The target was a helicase, or possibly one domain of it.

Target sequence: MKFRFLLWMLGLLMARASRNNPAFQQQLAGKDLTFQLQTADGKVARHFVVNDQRIRSASGTVAEPAFAIVFRDAAFGFDTLQAKNNQLAFMKGIQDKDIQIKGNPALVIWFQGLVKYLKPRKKTA

Starting binder sequence: DKKSKKLKSEEMLEFISFMKSFAEFLAEKFKDDDNLSSLFSYFAEAIEGLDDVDEEELEEGLEDFLEILKELGLPNSPFFLFFLAFLNQ

A model of the two together, with the target as the first chain:
Amino acid sequence: MKFRFLLWMLGLLMARASRNNPAFQQQLAGKDLTFQLQTADGKVARHFVVNDQRIRSASGTVAEPAFAIVFRDAAFGFDTLQAKNNQLAFMKGIQDKDIQIKGNPALVIWFQGLVKYLKPRKKTA
Amino acid sequence: DKKSKKLKSEEMLEFISFMKSFAEFLAEKFKDDDNLSSLFSYFAEAIEGLDDVDEEELEEGLEDFLEILKELGLPNSPFFLFFLAFLNQ
């Protein structure tokens, strides 16, 4: 399974939401920053540029992101981002040292709030 | 390079529709595996944004998708050939 594919999809979802979803756009208000998600070995990385209530993304890292979420490995990162309770999975990962946060941890909480707008919905009409 | 300039609105819409249906089929097929079902459900949602990416980024994502199919033991060559037909009329 490919964590890189999941990060690629996350970039598409965030970019589209930043253009088309007013509630998501409100979460970007006042943010001018770059953040990144990566594996500890650096083999998988994607950075996200937030500016003017838009998000763009590309593969790779940047020199000084506002924060970085560093997952132990790709399999762990894949499981964590897809967990039904992402917040619990992130907390456990940080406690177990399977996730390292570099930079401002308050912004990680903001990031978790963004992700809820992007989860696929399996529901009845 | 030149392949990205051949993705026209109608062809892209057909490709998106096919890929969305395929992703939804896979999500249902693997419904007993939460991680795989979620992965393919994310893909079905993310596909709506494909008309807003360049060909290089599209190819990166599709290559990763085909590798996932290969890891699952699913056919990945007919899908690849279908994609090439879209690019090289």

All structures here are models, and every effect on binding is a computed judgement of the predicted interface, not a measurement.

For the first design, Y42P with D52A and E57K, predicted affinity fell sharply relative to the parent sequence, at this point the starting binder. No reliable complex was obtained. In the parent, Tyr42 lay against the target's Met9, Leu13 and Pro120, while Asp52 and Glu57 formed salt bridges with its Arg19 and Arg46. The mutations traded an aromatic ring for a helix-breaking proline, removed one charge and reversed another, and any of these could have contributed.

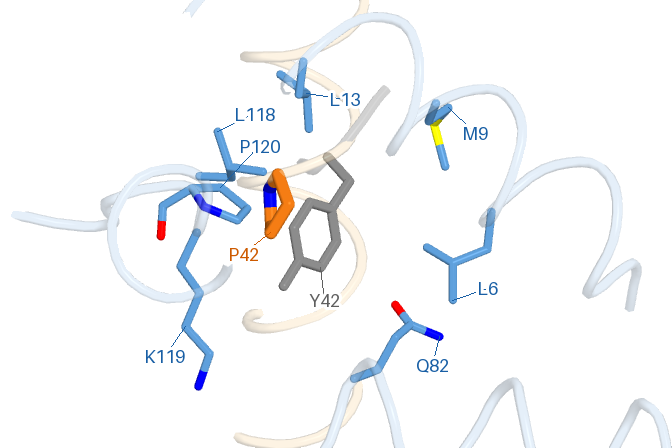
Y42P, laid onto the parent's pose near the target's Met9, Leu13 and Pro120, with the old side chain gray, the new one orange and target residues blue. Only one of the repeated predictions is pictured each time, with dashes for its possible hydrogen bonds; the description keeps to bonds found in a majority of the models.

With L39M, E57I and E60D in place, the binder was predicted to underperform the parent sequence, and its position on the target became uncertain. Leu39 had rested on the target's Phe5 and Phe78, whereas Glu60 only grazed its Ser59. Methionine kept position 39 hydrophobic, but isoleucine at 57 could not pair with the target's Arg46, a plausible cost.

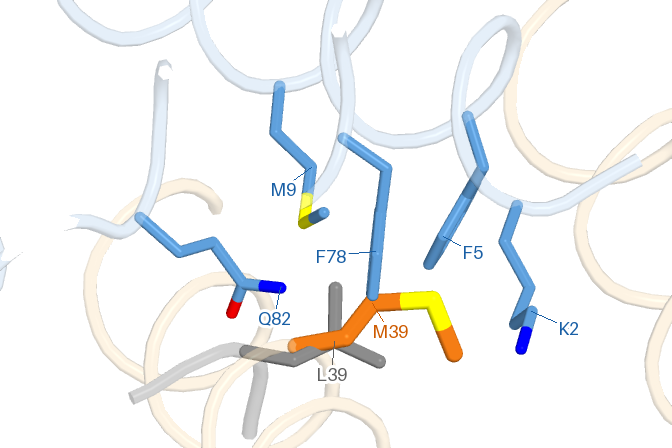
L39M beside the target's Phe5, Met9, Phe78 and Gln82.

The combination of S41R, G49P and E67A had a loss as its computed consequence for complex formation, with no dependable pose. Ser41 had touched the target's Pro120, Gly49 hardly reached its Leu12 and Arg16, and Glu67 had no steady partner. Such modest contacts explained little. Proline lacks a backbone hydrogen-bond donor, however, and may have distorted the binder's third helix.

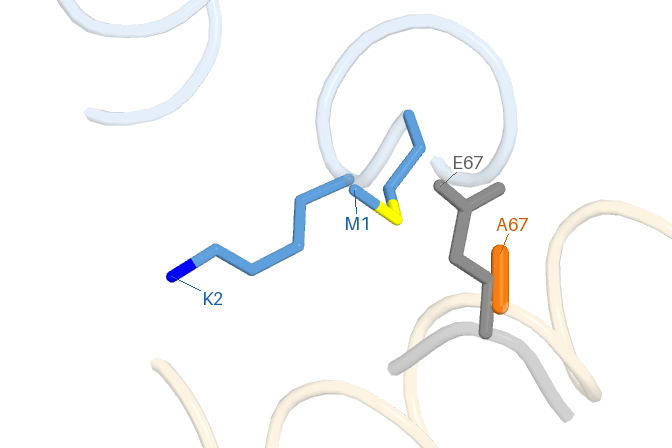
E67A near the target's Met1 and Lys2.

What E57V, G61W and F65S produced was much weaker predicted binding, without a trustworthy complex. All three lay in the binder's fourth helix, where Glu57 had met the target's Trp8 and Arg46 and Phe65 had covered its Phe5. Besides removing a charge and a ring, the design put tryptophan where glycine had just brushed the target's Phe5 and Trp8, perhaps crowding them.

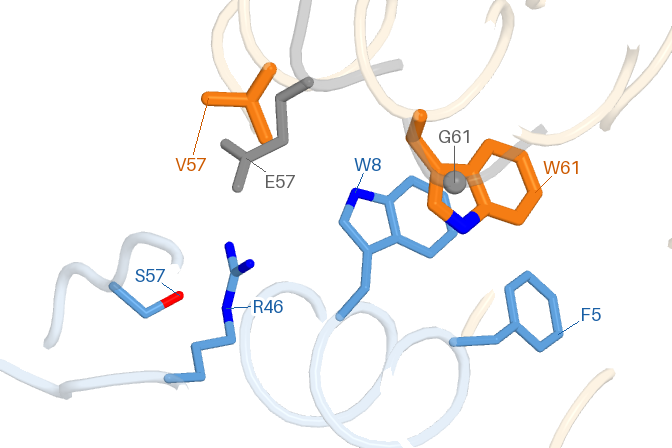
E57V and G61W on the parent's pose, with the target's Phe5, Trp8 and Arg46.

For the V53A, D64H and E71S variant, modelled affinity dropped steeply, and the binder could not be placed with confidence. Val53, in a loop, had touched the target's Leu12. Asp64 had formed a salt bridge with its Arg4, and Glu71 a hydrogen bond to the backbone of its Met1. Alanine and serine have less reach and histidine is not acidic, so each contact was at risk.

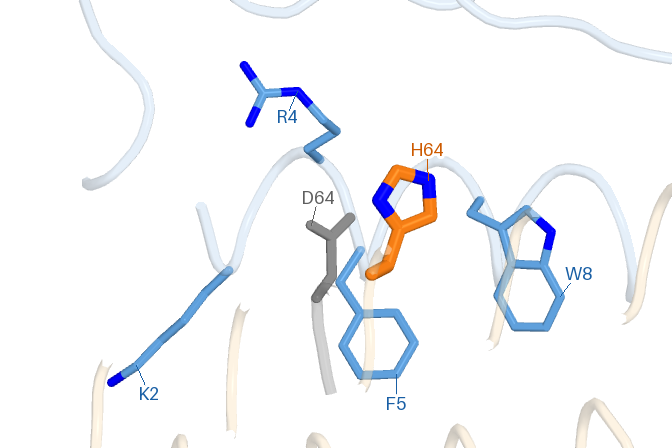
D64H among the target's Lys2, Arg4, Phe5 and Trp8.

Carrying L39V and G61D, the binder appeared in the prediction to fall far short of the parent sequence, again with no settled pose. Valine is shorter than leucine and less suited to a helix, so it may have filled the space by the target's Phe5 and Phe78 poorly. Aspartate at 61 would have brought a charge close to the rings of the target's Phe5 and Trp8.

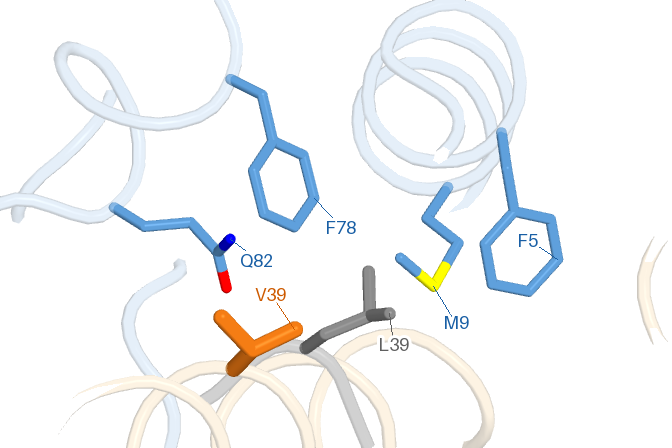
L39V on the parent's pose, with the target's Phe5, Met9 and Phe78.

L36M, E45A and D64N together brought a large predicted loss in complex formation and left the binding geometry unresolved. Leu36 had made no lasting target contact, and Glu45 only skimmed the target's Leu13 and Pro120. Asparagine resembles aspartate in shape but is neutral, which made the salt bridge from position 64 to the target's Arg4 a suspect, though it was not tested alone.

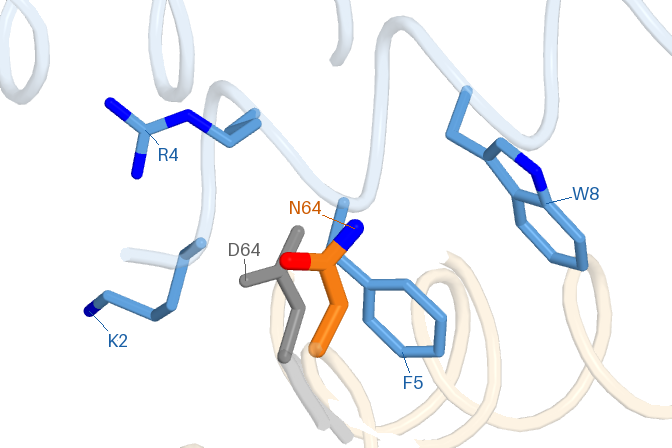
D64N next to the target's Arg4 and Phe5.

The result of A46P, E57D and F65Y was weaker computed binding and an uncertain pose. Ala46 had nestled against the target's Met9, Leu12 and Leu13, and a proline could have bent the helix at that patch. The other mutations were conservative, although aspartate shortened the reach toward the target's Arg46 and tyrosine added a polar hydroxyl to the ring facing its Phe5.

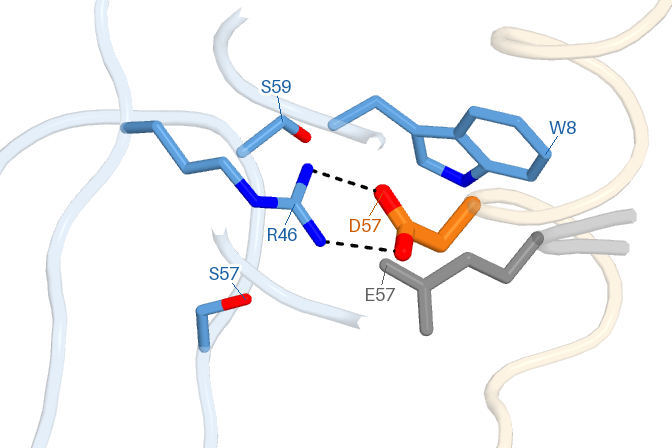
E57D with the target's Trp8, Arg46 and Ser59.

In the design with F43R, E45D and E71Q, expected affinity fell far below that of the parent sequence, and no convincing complex emerged. Phe43 had sat against the target's Phe5, Trp8 and Met9. Burying arginine among these hydrophobic side chains would be costly, and seemed a likelier cause than the mild changes at the glancing Glu45 or at Glu71, whose hydrogen bond glutamine could in principle preserve.

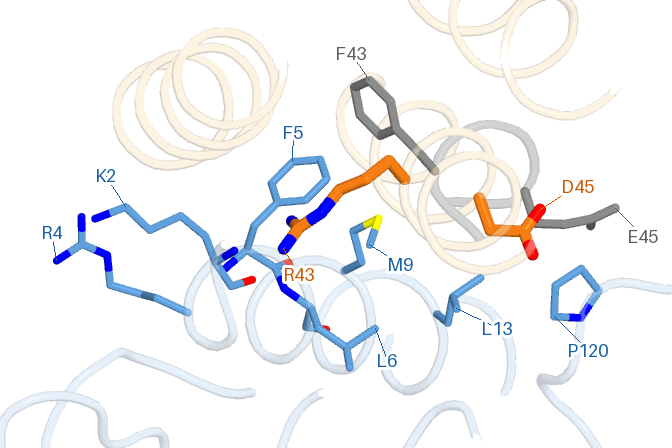
F43R and E45D on the parent's pose, near the target's Phe5, Met9, Leu13 and Pro120.

With Y42Q, D52A and F65M, the binder was predicted to do much worse than the parent sequence and had no well-defined placement. Flexible side chains replaced the rings that had faced the target's Met9, Leu13 and Pro120 from position 42 and its Phe5 from position 65. The salt bridge to its Arg19 was also given up. As in the first design, Tyr42 and Asp52 changed together, so their roles could not be separated.

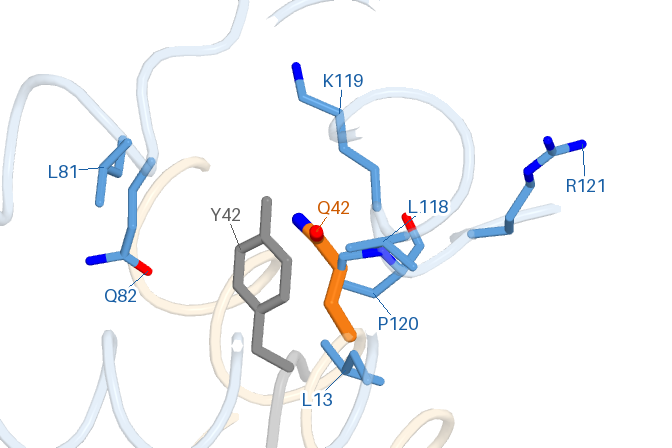
Y42Q on the parent's pose, with the target's Leu13, Leu118 and Pro120.

For S38A, L39Y and F43A, the modelled consequence was a loss of binding, with the pose in doubt. Alanine could not make the hydrogen bond from Ser38 to the target's Gln82, nor cover its Phe5, Trp8 and Met9 as Phe43 had. The larger tyrosine at 39 evidently did not compensate and may itself have fitted poorly.

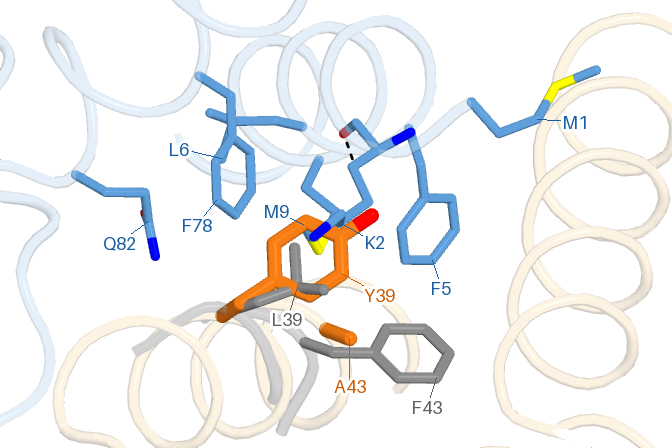
L39Y and F43A facing the target's Phe5, Met9, Phe78 and Gln82.

What L39F, E57D and D64G yielded was weaker predicted binding, once more without a reliable complex. Glycine removed the partner of the target's Arg4 and tends to loosen helices, while aspartate shortened the partner of its Arg46. Phenylalanine added bulk beside its Phe5 and Phe78. Smaller, larger and similarly sized replacements for Leu39 had now all accompanied losses, though always alongside other mutations.

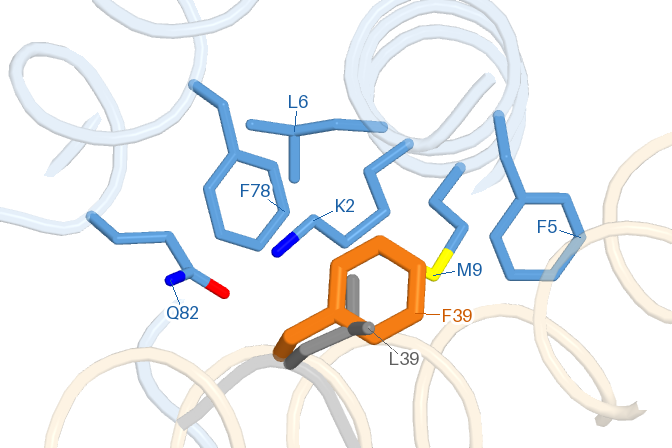
L39F near the target's Phe5, Met9 and Phe78.

For the N35K and D52E variant, predicted affinity rose, and this design became the parent sequence. Asn35 had simply leaned on the target's Phe78. Lysine kept that contact and added a salt bridge to the target's Asp79 and a backbone hydrogen bond with its Gln82. Glu52 retained the salt bridge to the target's Arg19, and the unchanged Glu60 gained a hydrogen bond to its Ser59. The new charge pair was an attractive explanation, but neither mutation was tried alone.

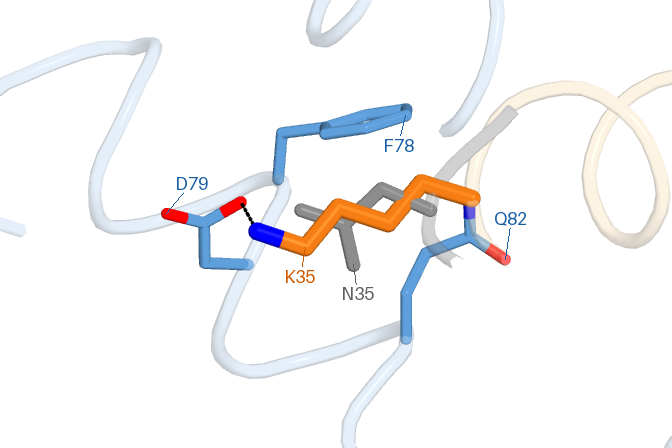
N35K with the target's Phe78, Asp79 and Gln82.

With K6I, S38N and A46V added, the binder was predicted to outbind its parent, and all three were carried forward. Asn38 preserved the hydrogen bond to the target's Gln82 and also packed against that residue and Pro120. Val46 kept the target's Met9 and Leu13, exchanged Leu12 for Trp8, and made a backbone hydrogen bond with Arg16, suggesting that this hydrophobic patch had room for more than alanine. Position 6 stayed off the interface.

Nearby, the binder's Lys35, Leu39 and Tyr42 picked up packing against the target's Gln82, Lys2 and Leu6, respectively, while its Glu48 stopped packing against the target's Arg16.

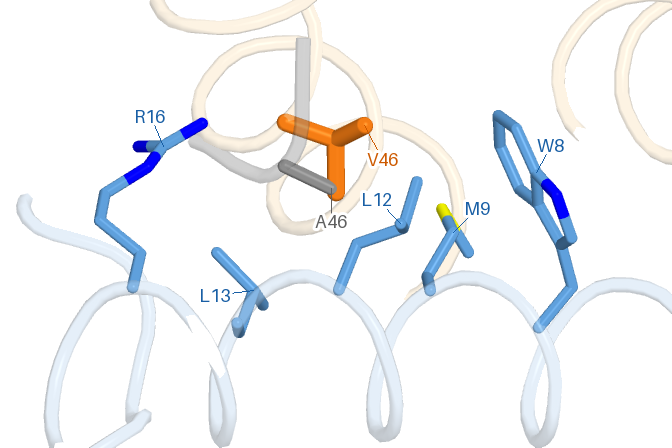
A46V among the target's Trp8, Met9, Leu12, Leu13 and Arg16.

F43V and I68Y had a large predicted loss as their joint consequence, and no credible pose remained. Valine was hydrophobic but probably too small to span the target's Phe5, Trp8 and Met9 as Phe43 did. Tyrosine may also have been too bulky where Ile68 had fitted against the target's Met1, Lys2 and Phe5.

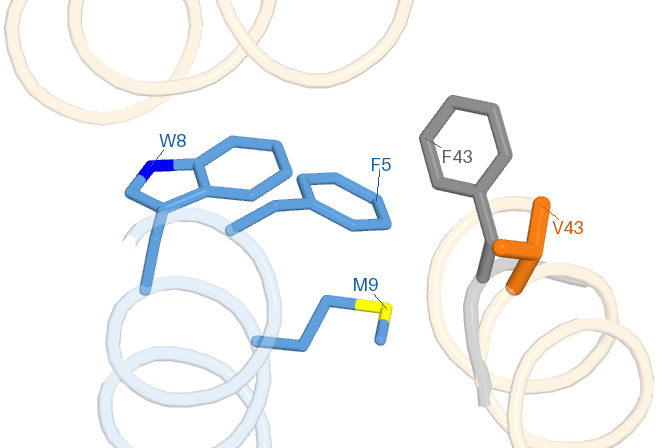
F43V opposite the target's Phe5, Trp8 and Met9.

What S41R, G49T and L50F produced was tighter predicted binding, making this design the new parent sequence. Arg41 stayed on the target's Pro120. Thr49 and Phe50 turned marginal contacts into packing against its Arg16 and Trp8, respectively. The binder's Glu45 gained a salt bridge to that arginine, though its Asn38 no longer packed on the target's Gln82. Fuller side chains probably closed gaps along the target helix. S41R had also appeared in the third design, so the loss there more likely reflected its companions or the earlier background.

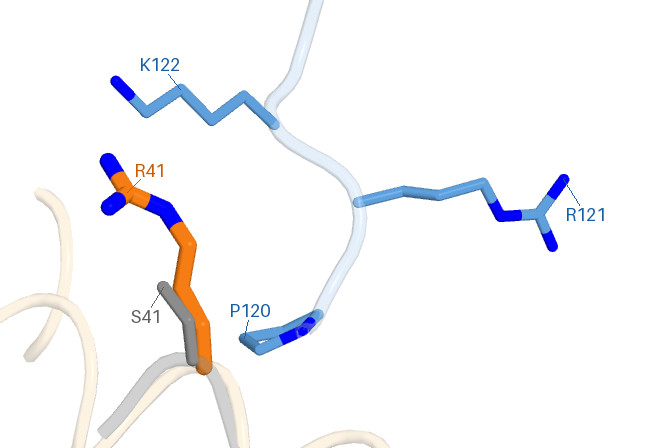
S41R beside the target's Pro120, Arg121 and Lys122.

For the F25Y, F65L and E67K variant, computed affinity fell relative to the parent sequence. Position 25 made no steady target contact before or after. Leu65 still touched the target's Phe5, but the binder's Phe43 lost contact with its Trp8. Glu67 had rested on the target's Met1, whereas Lys67 sat near the like-charged Arg4. Repulsion and looser aromatic packing were both plausible causes.

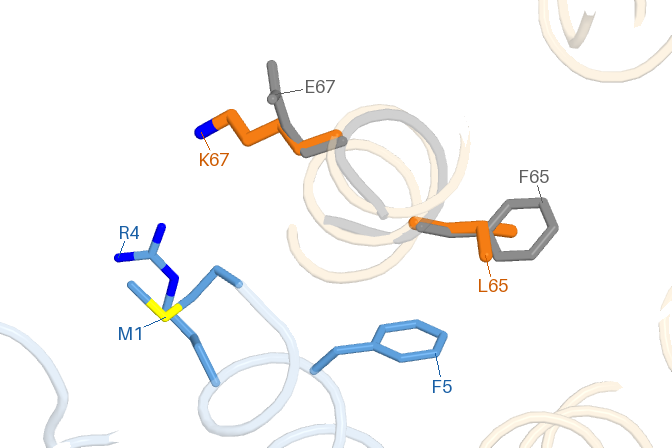
E67K and F65L with the target's Met1, Arg4 and Phe5.

With F18K, F65L and E67K, the binder likewise appeared in the model to underperform the parent sequence. Position 18 lay away from the interface. Leu65 stayed on the target's Phe5, Lys67 again approached its Arg4, and Phe43 again left its Trp8. The repeated pattern pointed to the shared mutations, without distinguishing between them.

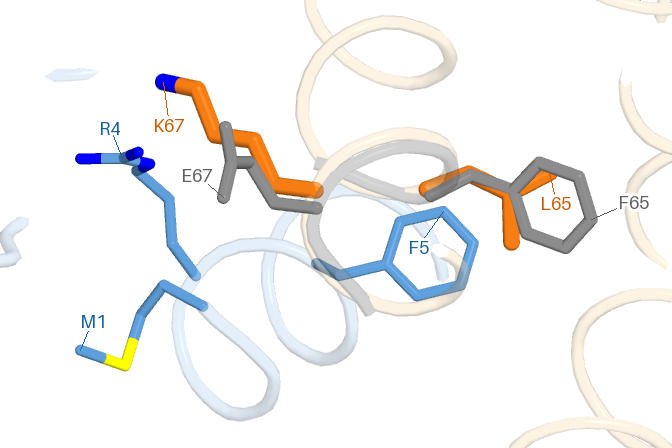
E67K and F65L in the F18K variant, near the target's Met1, Arg4 and Phe5.

The best design overall was the one completed by S41R, G49T and L50F, which also carried K6I, N35K, S38N, A46V and D52E. Its interface was modelled with confidence, and it was predicted to bind far better than the starting sequence.

Final binder sequence: DKKSKILKSEEMLEFISFMKSFAEFLAEKFKDDDKLSNLFRYFAEVIETFDEVDEEELEEGLEDFLEILKELGLPNSPFFLFFLAFLNQ

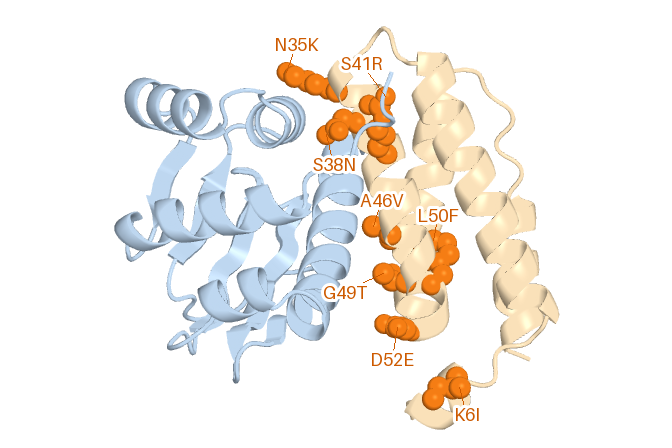
The final complex, with the target pale blue, the binder pale orange and the side chains that differ from the start as orange spheres.

The predictions favored a binder whose third and fourth helices covered the hydrophobic face formed by the target's Phe5, Trp8, Met9, Leu12 and Leu13. On the binder, this meant aromatic rings at 42, 43, 50 and 65, and aliphatic side chains at 39, 46, 53 and 68. Leu39 also reached the target's Phe78, and Tyr42 its Leu118 and Pro120.

Around that core, the models favored complementary charges. Acidic binder residues met the target's arginines: 45 and 48 with Arg16, 52 with Arg19, 57 with Arg46, and 64 with Arg4. Lysine at 35 paired with the target's Asp79, while Asn38 and Glu60 hydrogen-bonded to its Gln82 and Ser59. Binder Arg41 and Thr49 added packing against the target's Pro120 and Arg16.

The predictions disfavored prolines in the third helix, shrinking or charging the core aromatics, replacing Leu39 or Ile68, putting bulk or charge at Gly61, stripping the acids that faced arginines, and placing lysine near the target's Arg4. Because every design combined mutations, these preferences were inferences from patterns across the designs.